# Stepwise substitutions in a minibinder against a Flavobacterium endo-arabinase

The target was an endo-arabinase from Flavobacterium, possibly a single domain of it.

Target sequence: MKLKLVLYLIPSLILLSCNSKTDDAQAIKSLLEKESSSWRLGDSKTHAACWHIQPYSKILISTVDGKTLDIPAENIIKPIANSSGGTSINTNYKMSIHDDNAWVSHDEVSIAKDGKKTFSHEIRLLEKINGDWKLVGQSIHAYK

Starting minibinder: MKKSSSISALKNLLKSALNGGKNDDDDDDIMFYVYQFGRQYPDDGDDDDEDRRELMELIQQFMELMERKKEEQ

Folding the sequences together gives this model.
């Protein structure tokens, strides 16, 4: 039947058009904002769920005074004893998304509970695991 | 309430861990505080804040201690 063949083609075309980098970019932004807010709130379960720690995972902080903090990646998903509070503002997102892998750069203004601001350039490395984007690495480069 | 109380609190935790505080559960908490402070780390450039300079030294000593503990396993 000719009509059944046309109905076959329409669903197939819709499936092909649903796989958009724009949807991934929005999901990645949401994940990065959730990761940032969850550790500030002391929400251990949400924070740990943002990560997929792998043997190659790395978490580096270059401080304003030029020191490097190499945080053991397995520690990031452990229970959070206290919330730090504060907020953050992420800007200047740039993303390279290929299949289930993503490189993201952005800026962050971290606003501590007492209003003190910290500025950083950040590299975030992500993988898509079972349809969900997860962090596998982070490099934080504080300035000023 | 003092604005520098979070710095003082972390310094005290680090000093305790370095001077024979033998509770490994506290080490995980301290490591997460180090992560938090690194992301909200105050500028210690031209500031006369000896507390921030001492804090960074204690953090580095603590990170070295944690690396040694891993190697002894």
């Amino acid at each position: 039947m000719k009509l059944k063949l046309v109905l076959y083609l329409i669903p197939s075309l819709i499936l092909l058009s649903c796989n958009s980098k724009t949807d991934d970019a929005q999901a990645i932004k949401s994940l990065l904002e959730k990761e940032s807010s969850s550790w500030r709130l002391g929400d251990s379960k949400t924070h740990a769920a943002c990560w997929h720690i792998q043997p190659y995972s790395k978490i580096l902080i270059s401080t304003v005074d030029g020191k490097t903090l190499d945080i053991p990646a397995e520690n990031i998903i452990k229970p959070i004893a206290n919330s730090s509070g504060g907020t953050s503002i992420n800007t200047n997102y740039k993303m390279s998304i290929h299949d289930d892998n993503a490189w993201v750069s952005h800026d962050e203004v971290s606003i501590a509970k007492d209003g003190k601001k910290t500025f950083s350039h950040e590299i975030r490395l992500l993988e898509k695991i079972n349809g969900d984007w997860k962090l596998v690495g982070q490099s934080i480069h504080a300035y000023k | 309430m003092k604005k520098s109380s979070s710095i003082s609190a972390l310094k005290n935790l680090l000093k305790s861990a370095l001077n024979g505080g033998k509770n490994d559960d506290d080490d995980d908490d301290i490591m997460f505080y180090v992560y938090q402070f690194g992301r909200q780390y105050p500028d210690d450039g031209d500031d006369d804040d000896e507390d921030r300079r001492e804090l960074m030294e204690l953090i580095q000593q603590f990170m070295e201690l944690m690396e040694r503990k891993k190697e002894e396993q």

All structures and binding effects described here came from computation rather than measurement.

## Step 1

Asn12→Lys + Gln40→Glu was predicted to be advantageous and became the working design. Position 12, in the binder's first helix, had no steady target contact with either side chain. In the second helix, Gln40 had rested against target Trp39 and Ala112, whereas Glu40 hydrogen-bonded to Trp39 and Ser84 and, through its backbone, to Thr118. These polar contacts probably helped, although the two substitutions were not tested separately.

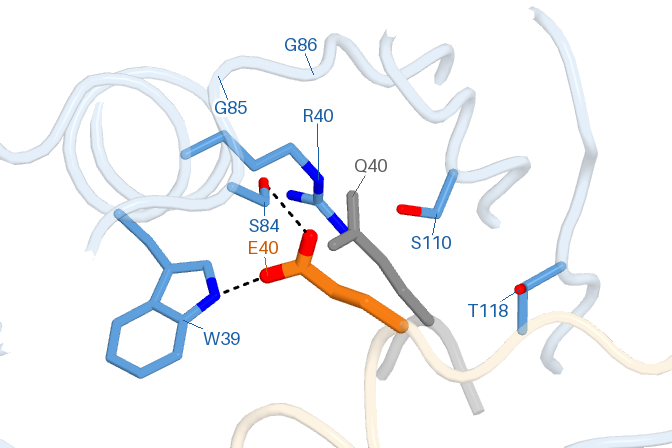
Gln40→Glu near target Trp39, Arg40, Ser84 and Thr118, with the old side chain gray, the new one orange and target residues blue. These views use one predicted model apiece and draw its polar contacts as dashes; the text counts only contacts that most of the models share.

## Step 2

Met31→His + Phe32→Met was predicted to be neutral, and the working design stayed unchanged. His31 kept methionine's contacts with target Pro72 and Asn75 but lost Ile71. Met32 still lay against target Trp39 and Ile80, giving up Ala81 and Asn82. An aromatic ring at binder position 32 therefore seemed dispensable.

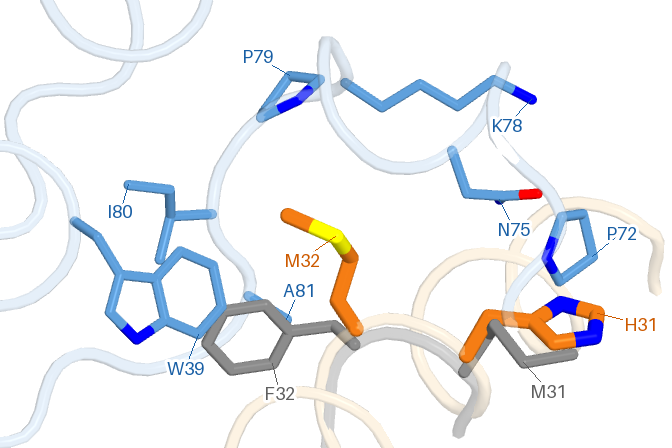
Met31→His + Phe32→Met beside target Trp39, Pro72, Asn75 and Ile80.

## Step 3

With Phe32→Ile + Gly45→Asp, the binder was predicted to bind better, and both substitutions were carried forward. Phe32 had spread across target Trp39, Ile80, Ala81 and Asn82. Ile32 kept Trp39 and reached Ile76, suggesting that a compact, branched side chain suited this hydrophobic patch. Asp45, in a binder loop, only grazed target Lys144, but its share of the gain could not be separated.

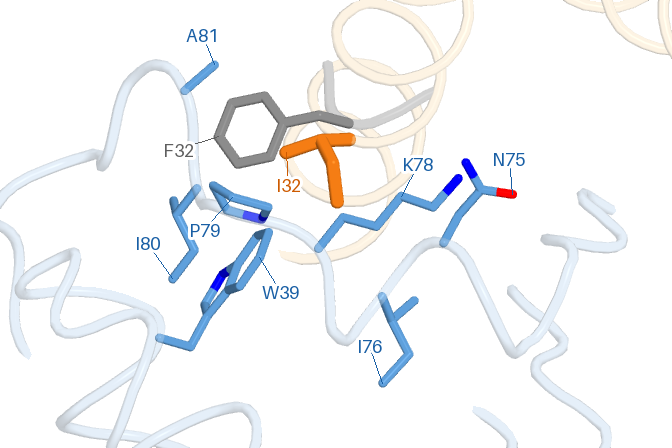
Phe32→Ile among target Trp39, Ile76, Ile80 and Ala81.

## Step 4

Asp29→Gln + Glu40→Phe was predicted to be strongly damaging and was dropped. Gln29 stayed against target Ala81 and added hydrogen bonds to the backbone of Pro79 and Ala81. In the working design, Glu40 had formed a salt bridge with target Arg40 and hydrogen bonds with Trp39 and Ser84. Phe40 leaned on Trp39 and Arg40 but could make none of those bonds, the likelier source of the loss.

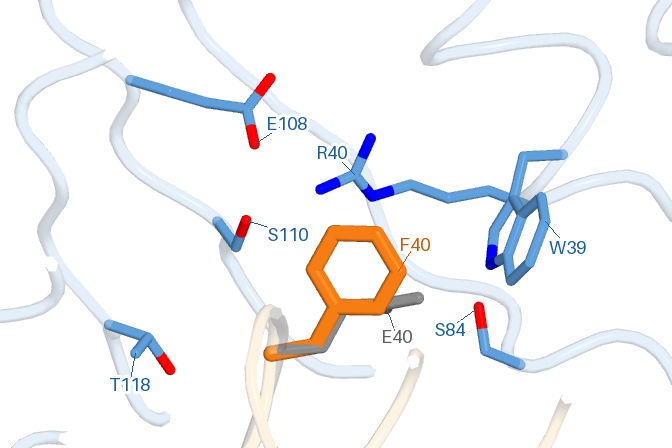
Glu40→Phe near target Trp39, Arg40 and Ser84.

## Step 5

The model predicted worse binding for Tyr33→Ser + Glu40→Gln, so neither was kept. Tyr33 had covered target Asn82, while the short serine made no lasting contact. Gln40 still hydrogen-bonded to target Ser84 and added the Gly85 backbone, but lost the Trp39 hydrogen bond and the Arg40 salt bridge. Removing the ring, the charge or both could explain the decline.

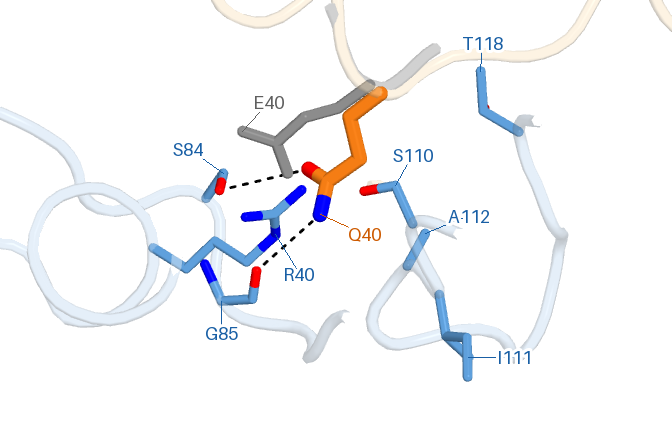
Glu40→Gln beside target Arg40, Ser84 and Gly85.

## Step 6

Met31→His + Asp43→Glu was predicted to be severely deleterious and was discarded. The variant had no reliable bound arrangement, so no new contacts could be read. Previously, Met31 had lain against target Ile71, Pro72 and Asn75, and loop residue Asp43 against Lys144. His31 had been tolerated in step 2, but beside a different residue 32, leaving either substitution as a possible cause.

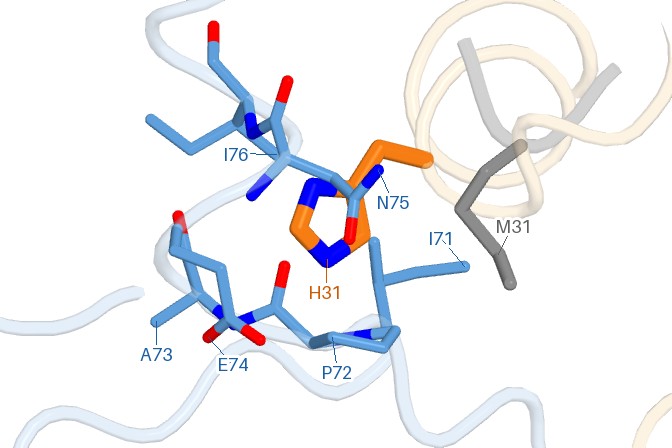
Met31→His, with the variant laid onto the earlier design's pose, near target Ile71, Pro72 and Asn75.

## Step 7

For Tyr35→His + Gly38→Leu, the prediction was much worse binding, and the pair was set aside. The binder could not be placed with confidence. Tyr35 had nestled among target Trp39, Ile59, Ile61, Ile71 and Ile76 while hydrogen-bonding to Gln138, and a smaller, more polar histidine would probably fill that pocket poorly. Gly38 had just brushed target Ile61 and Leu69, where leucine may have lacked room.

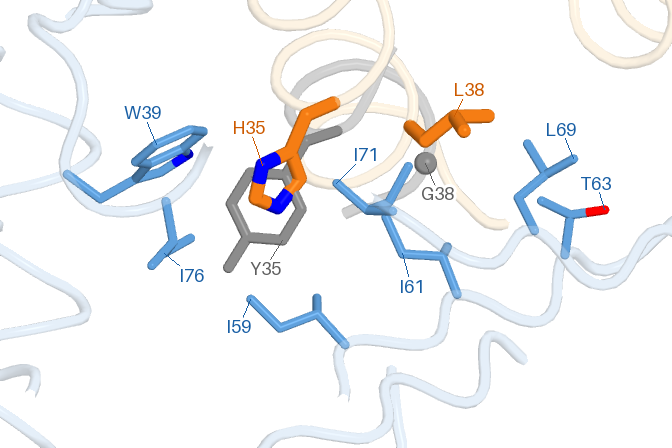
Tyr35→His + Gly38→Leu by target Trp39, Ile59, Ile61, Leu69, Ile71 and Ile76.

## Step 8

Tyr35→Thr + Gln36→Leu was predicted to be highly damaging and was not adopted. Of tyrosine's target partners, Thr35 retained only Trp39 and Ile71, losing Ile59, Ile61, Ile76 and the hydrogen bond to Gln138. Leu36 touched target Trp39 and Asn82 but could not reproduce glutamine's hydrogen bond to the Asn82 backbone. An underfilled pocket and the missing polar contacts were plausible causes.

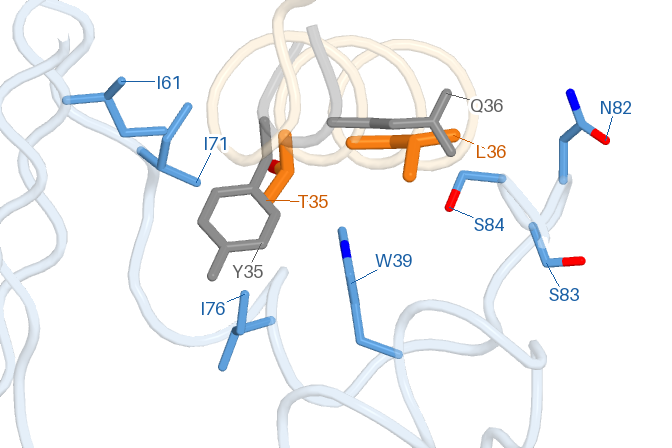
Tyr35→Thr + Gln36→Leu against target Trp39, Ile61, Ile71, Ile76 and Asn82.

## Step 9

Glu40→Arg + Asp45→Glu left the binder predicted to bind far worse, and the working design stood. The new arginine hydrogen-bonded to target Ser84 and the Gly85 backbone, but put a positive charge near the target's own Arg40, where glutamate had formed a salt bridge. Glu45 lost only a glancing contact with target Lys144, so the charge reversal looked more important.

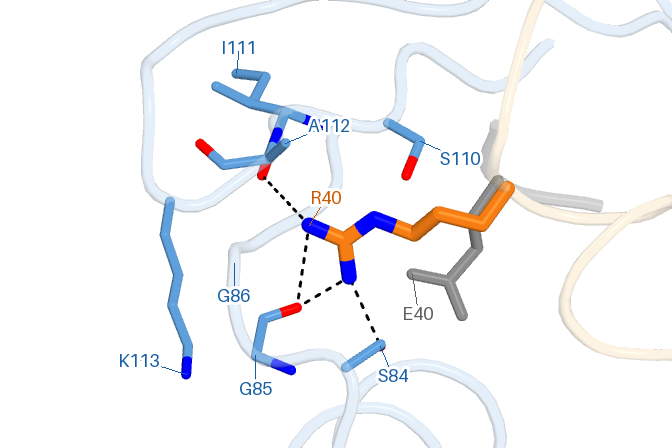
Glu40→Arg near target Ser84, Gly85, Ser110 and Ala112.

## Step 10

A strongly deleterious effect was predicted for Asp28→Glu + Arg39→Tyr, which was rejected. No dependable complex emerged. Binder Arg39 had formed salt bridges with target Glu35 and Glu108, hydrogen-bonded to Ser36, and lain along Trp39 and Ile140. Neutral tyrosine could not replace that charge pairing. Glu28 kept its charge, but its extra length may have disturbed aspartate's bonds to target Asn75 and Lys78.

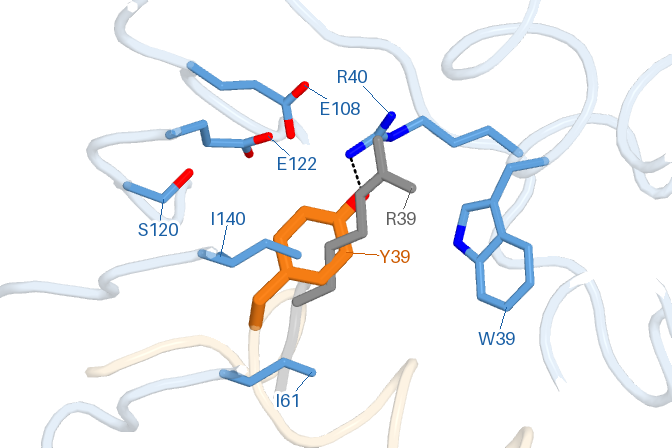
Arg39→Tyr among target Trp39, Arg40, Glu108 and Ile140.

## Step 11

Asp29→Pro + Gln36→Met was predicted to be very damaging and went no further. The binder's position on the target became uncertain. Asp29 had touched target Ala81, and proline, lacking a backbone amide hydrogen, may have strained the second helix. Methionine, like leucine in step 8, could not supply Gln36's hydrogen bond to the target Asn82 backbone.

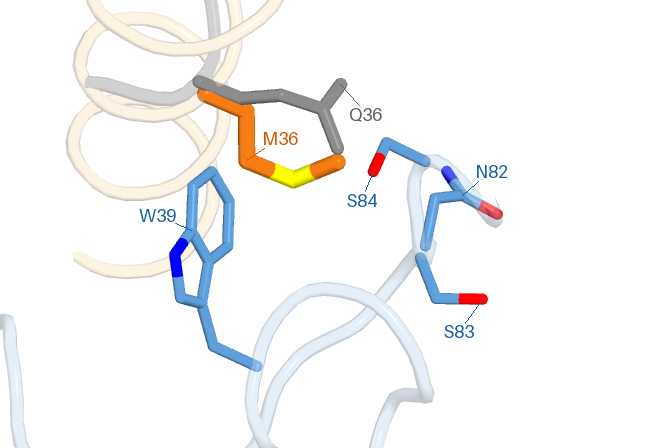
Gln36→Met beside target Trp39 and Asn82.

## Step 12

Ser6→Lys + Met63→Leu was predicted to be beneficial and became the working design. Position 6, in the first helix, made no steady target contact before or after. In the third helix, Met63 had rested on target Asp70 and Ile71. Leu63 instead met target Leu69, which binder Ile59 now also touched. This small hydrophobic cluster may explain the gain, though an indirect effect of Lys6 remained possible.

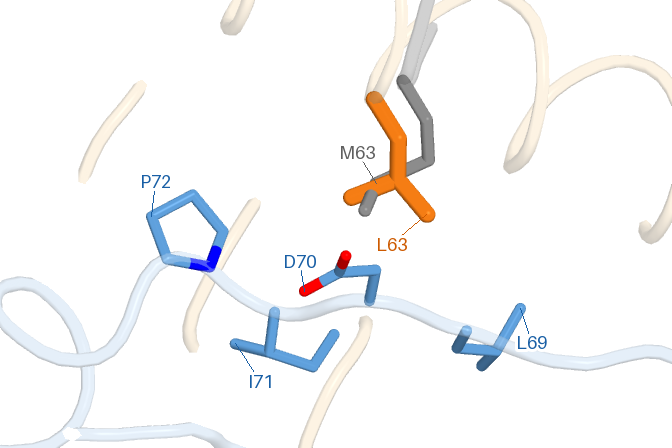
Met63→Leu near target Leu69, Asp70 and Ile71.

## Step 13

The loop substitutions Pro42→Asn + Asp43→Ala were predicted to be tolerated, with no gain, and were not retained. Asn42 exchanged proline's contact with target Lys116 for one with Thr63 and a hydrogen bond to the Val64 backbone. Asp43 had by now touched target Val64 and formed a salt bridge with Lys144, whereas Ala43 lay on Thr118. Binder Asp46 gained a salt bridge to Lys116, so the loop seemed able to trade contacts.

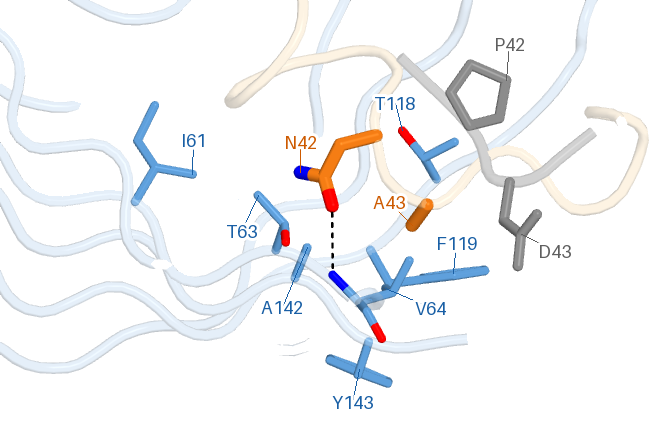
Pro42→Asn + Asp43→Ala near target Thr63, Val64 and Thr118.

## Step 14

Asp43→Ala + Met66→Phe was predicted to bind about as well as the working design, which stayed in place. Ala43 still touched target Lys144 but lost the salt bridge and the Val64 contact. Phe66, in the third helix, reached target Pro72 and Asn75, where methionine had made no steady contact. Either both effects were small or they offset each other.

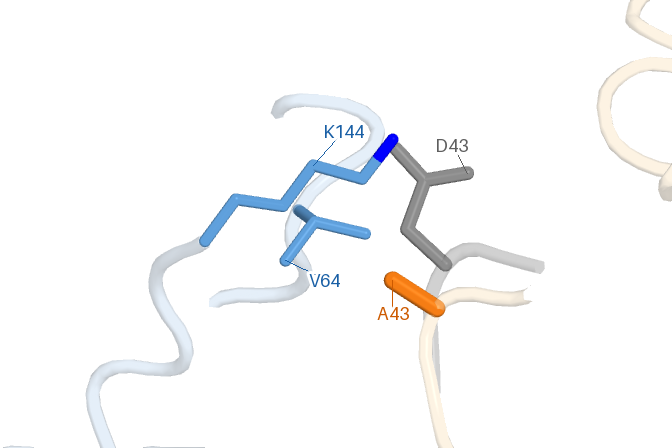
Asp43→Ala beside target Val64 and Lys144.

## Step 15

Asp28→Asn + Tyr35→Lys was predicted to be sharply deleterious and was abandoned. No trustworthy binding mode was found. Asparagine removed the charge that Asp28 had paired with target Lys78. Lysine replaced the Tyr35 ring with a charged chain, probably a poor match for the target's pocket of tryptophan and isoleucines.

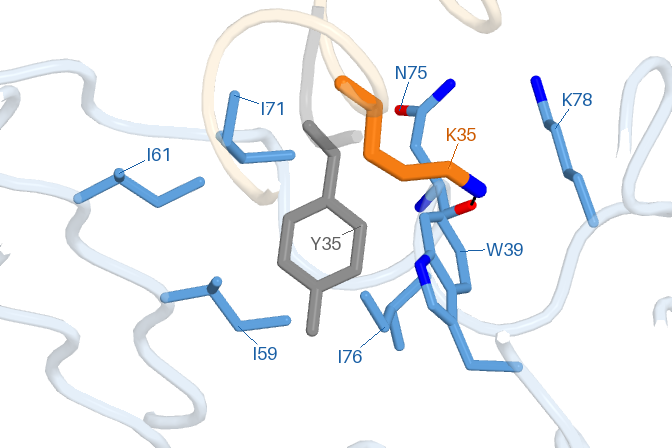
Tyr35→Lys among target Trp39, Ile59, Ile61, Ile71 and Ile76.

## Step 16

Much worse binding was predicted for Glu40→Arg + Arg52→Lys, and it was not carried forward. The arginine at binder position 40 hydrogen-bonded to target Ser84 and Gly85 and touched Ser110 and Ala112, but again sat near target Arg40. In the third helix, Lys52 lost arginine's salt bridge to target Asp65. Together with step 9, this pointed to repulsion at position 40, although that substitution was never tested alone.

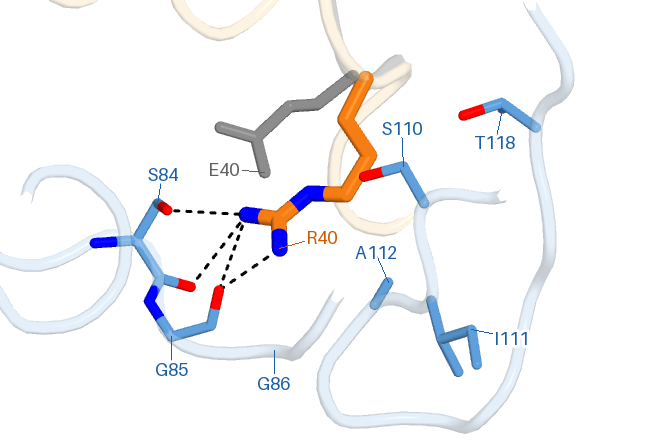
Glu40→Arg near target Ser84, Gly85, Ser110 and Ala112.

## The final design

The best design came from step 12 and carried Ser6→Lys + Asn12→Lys + Phe32→Ile + Gln40→Glu + Gly45→Asp + Met63→Leu. It was predicted to bind far better than the starting design, with a confidently modelled interface.

Final sequence: MKKSSKISALKKLLKSALNGGKNDDDDDDIMIYVYQFGREYPDDDDDDDEDRRELMELIQQFLELMERKKEEQ

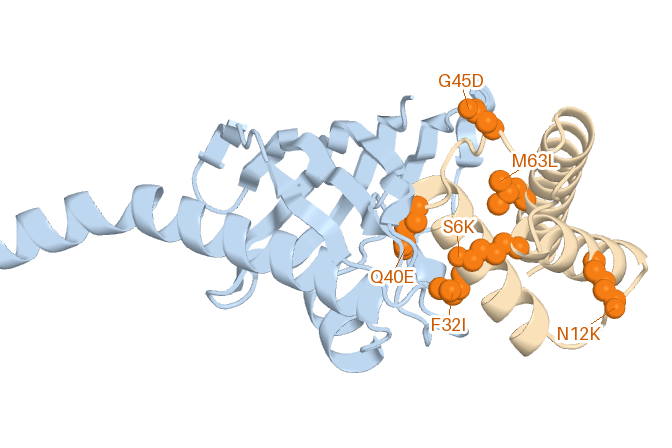
The final complex, with the target pale blue, the binder pale orange and side chains that differ from the start as orange spheres.

## What the predictions favored

The binder's second helix carried most of the interface, around target Trp39. Because substitutions came in pairs, preferences at single positions remain inferences.

In the hydrophobic center, the predictions favored Tyr35, whose ring filled the target's isoleucine-lined pocket while bonding to Gln138, flanked by Met31 and a compact Ile32. Around it, they favored complementary polar groups: binder Arg39 facing target Glu35 and Glu108, Glu40 facing target Arg40, Asp28 facing Lys78, and Gln36 bonding to the Asn82 backbone. In the third helix, Leu63 appeared to suit target Leu69. Loop positions 42 and 43 accepted some changes, though the variant with Glu43 fared badly.

The predictions argued against smaller or charged residues at position 35, nonpolar ones at 36, losing the positive charge at 39, and neutral or especially positive residues at 40. Altering Asp28, proline at 29 and bulk at 38 also appeared only in variants predicted to bind far worse.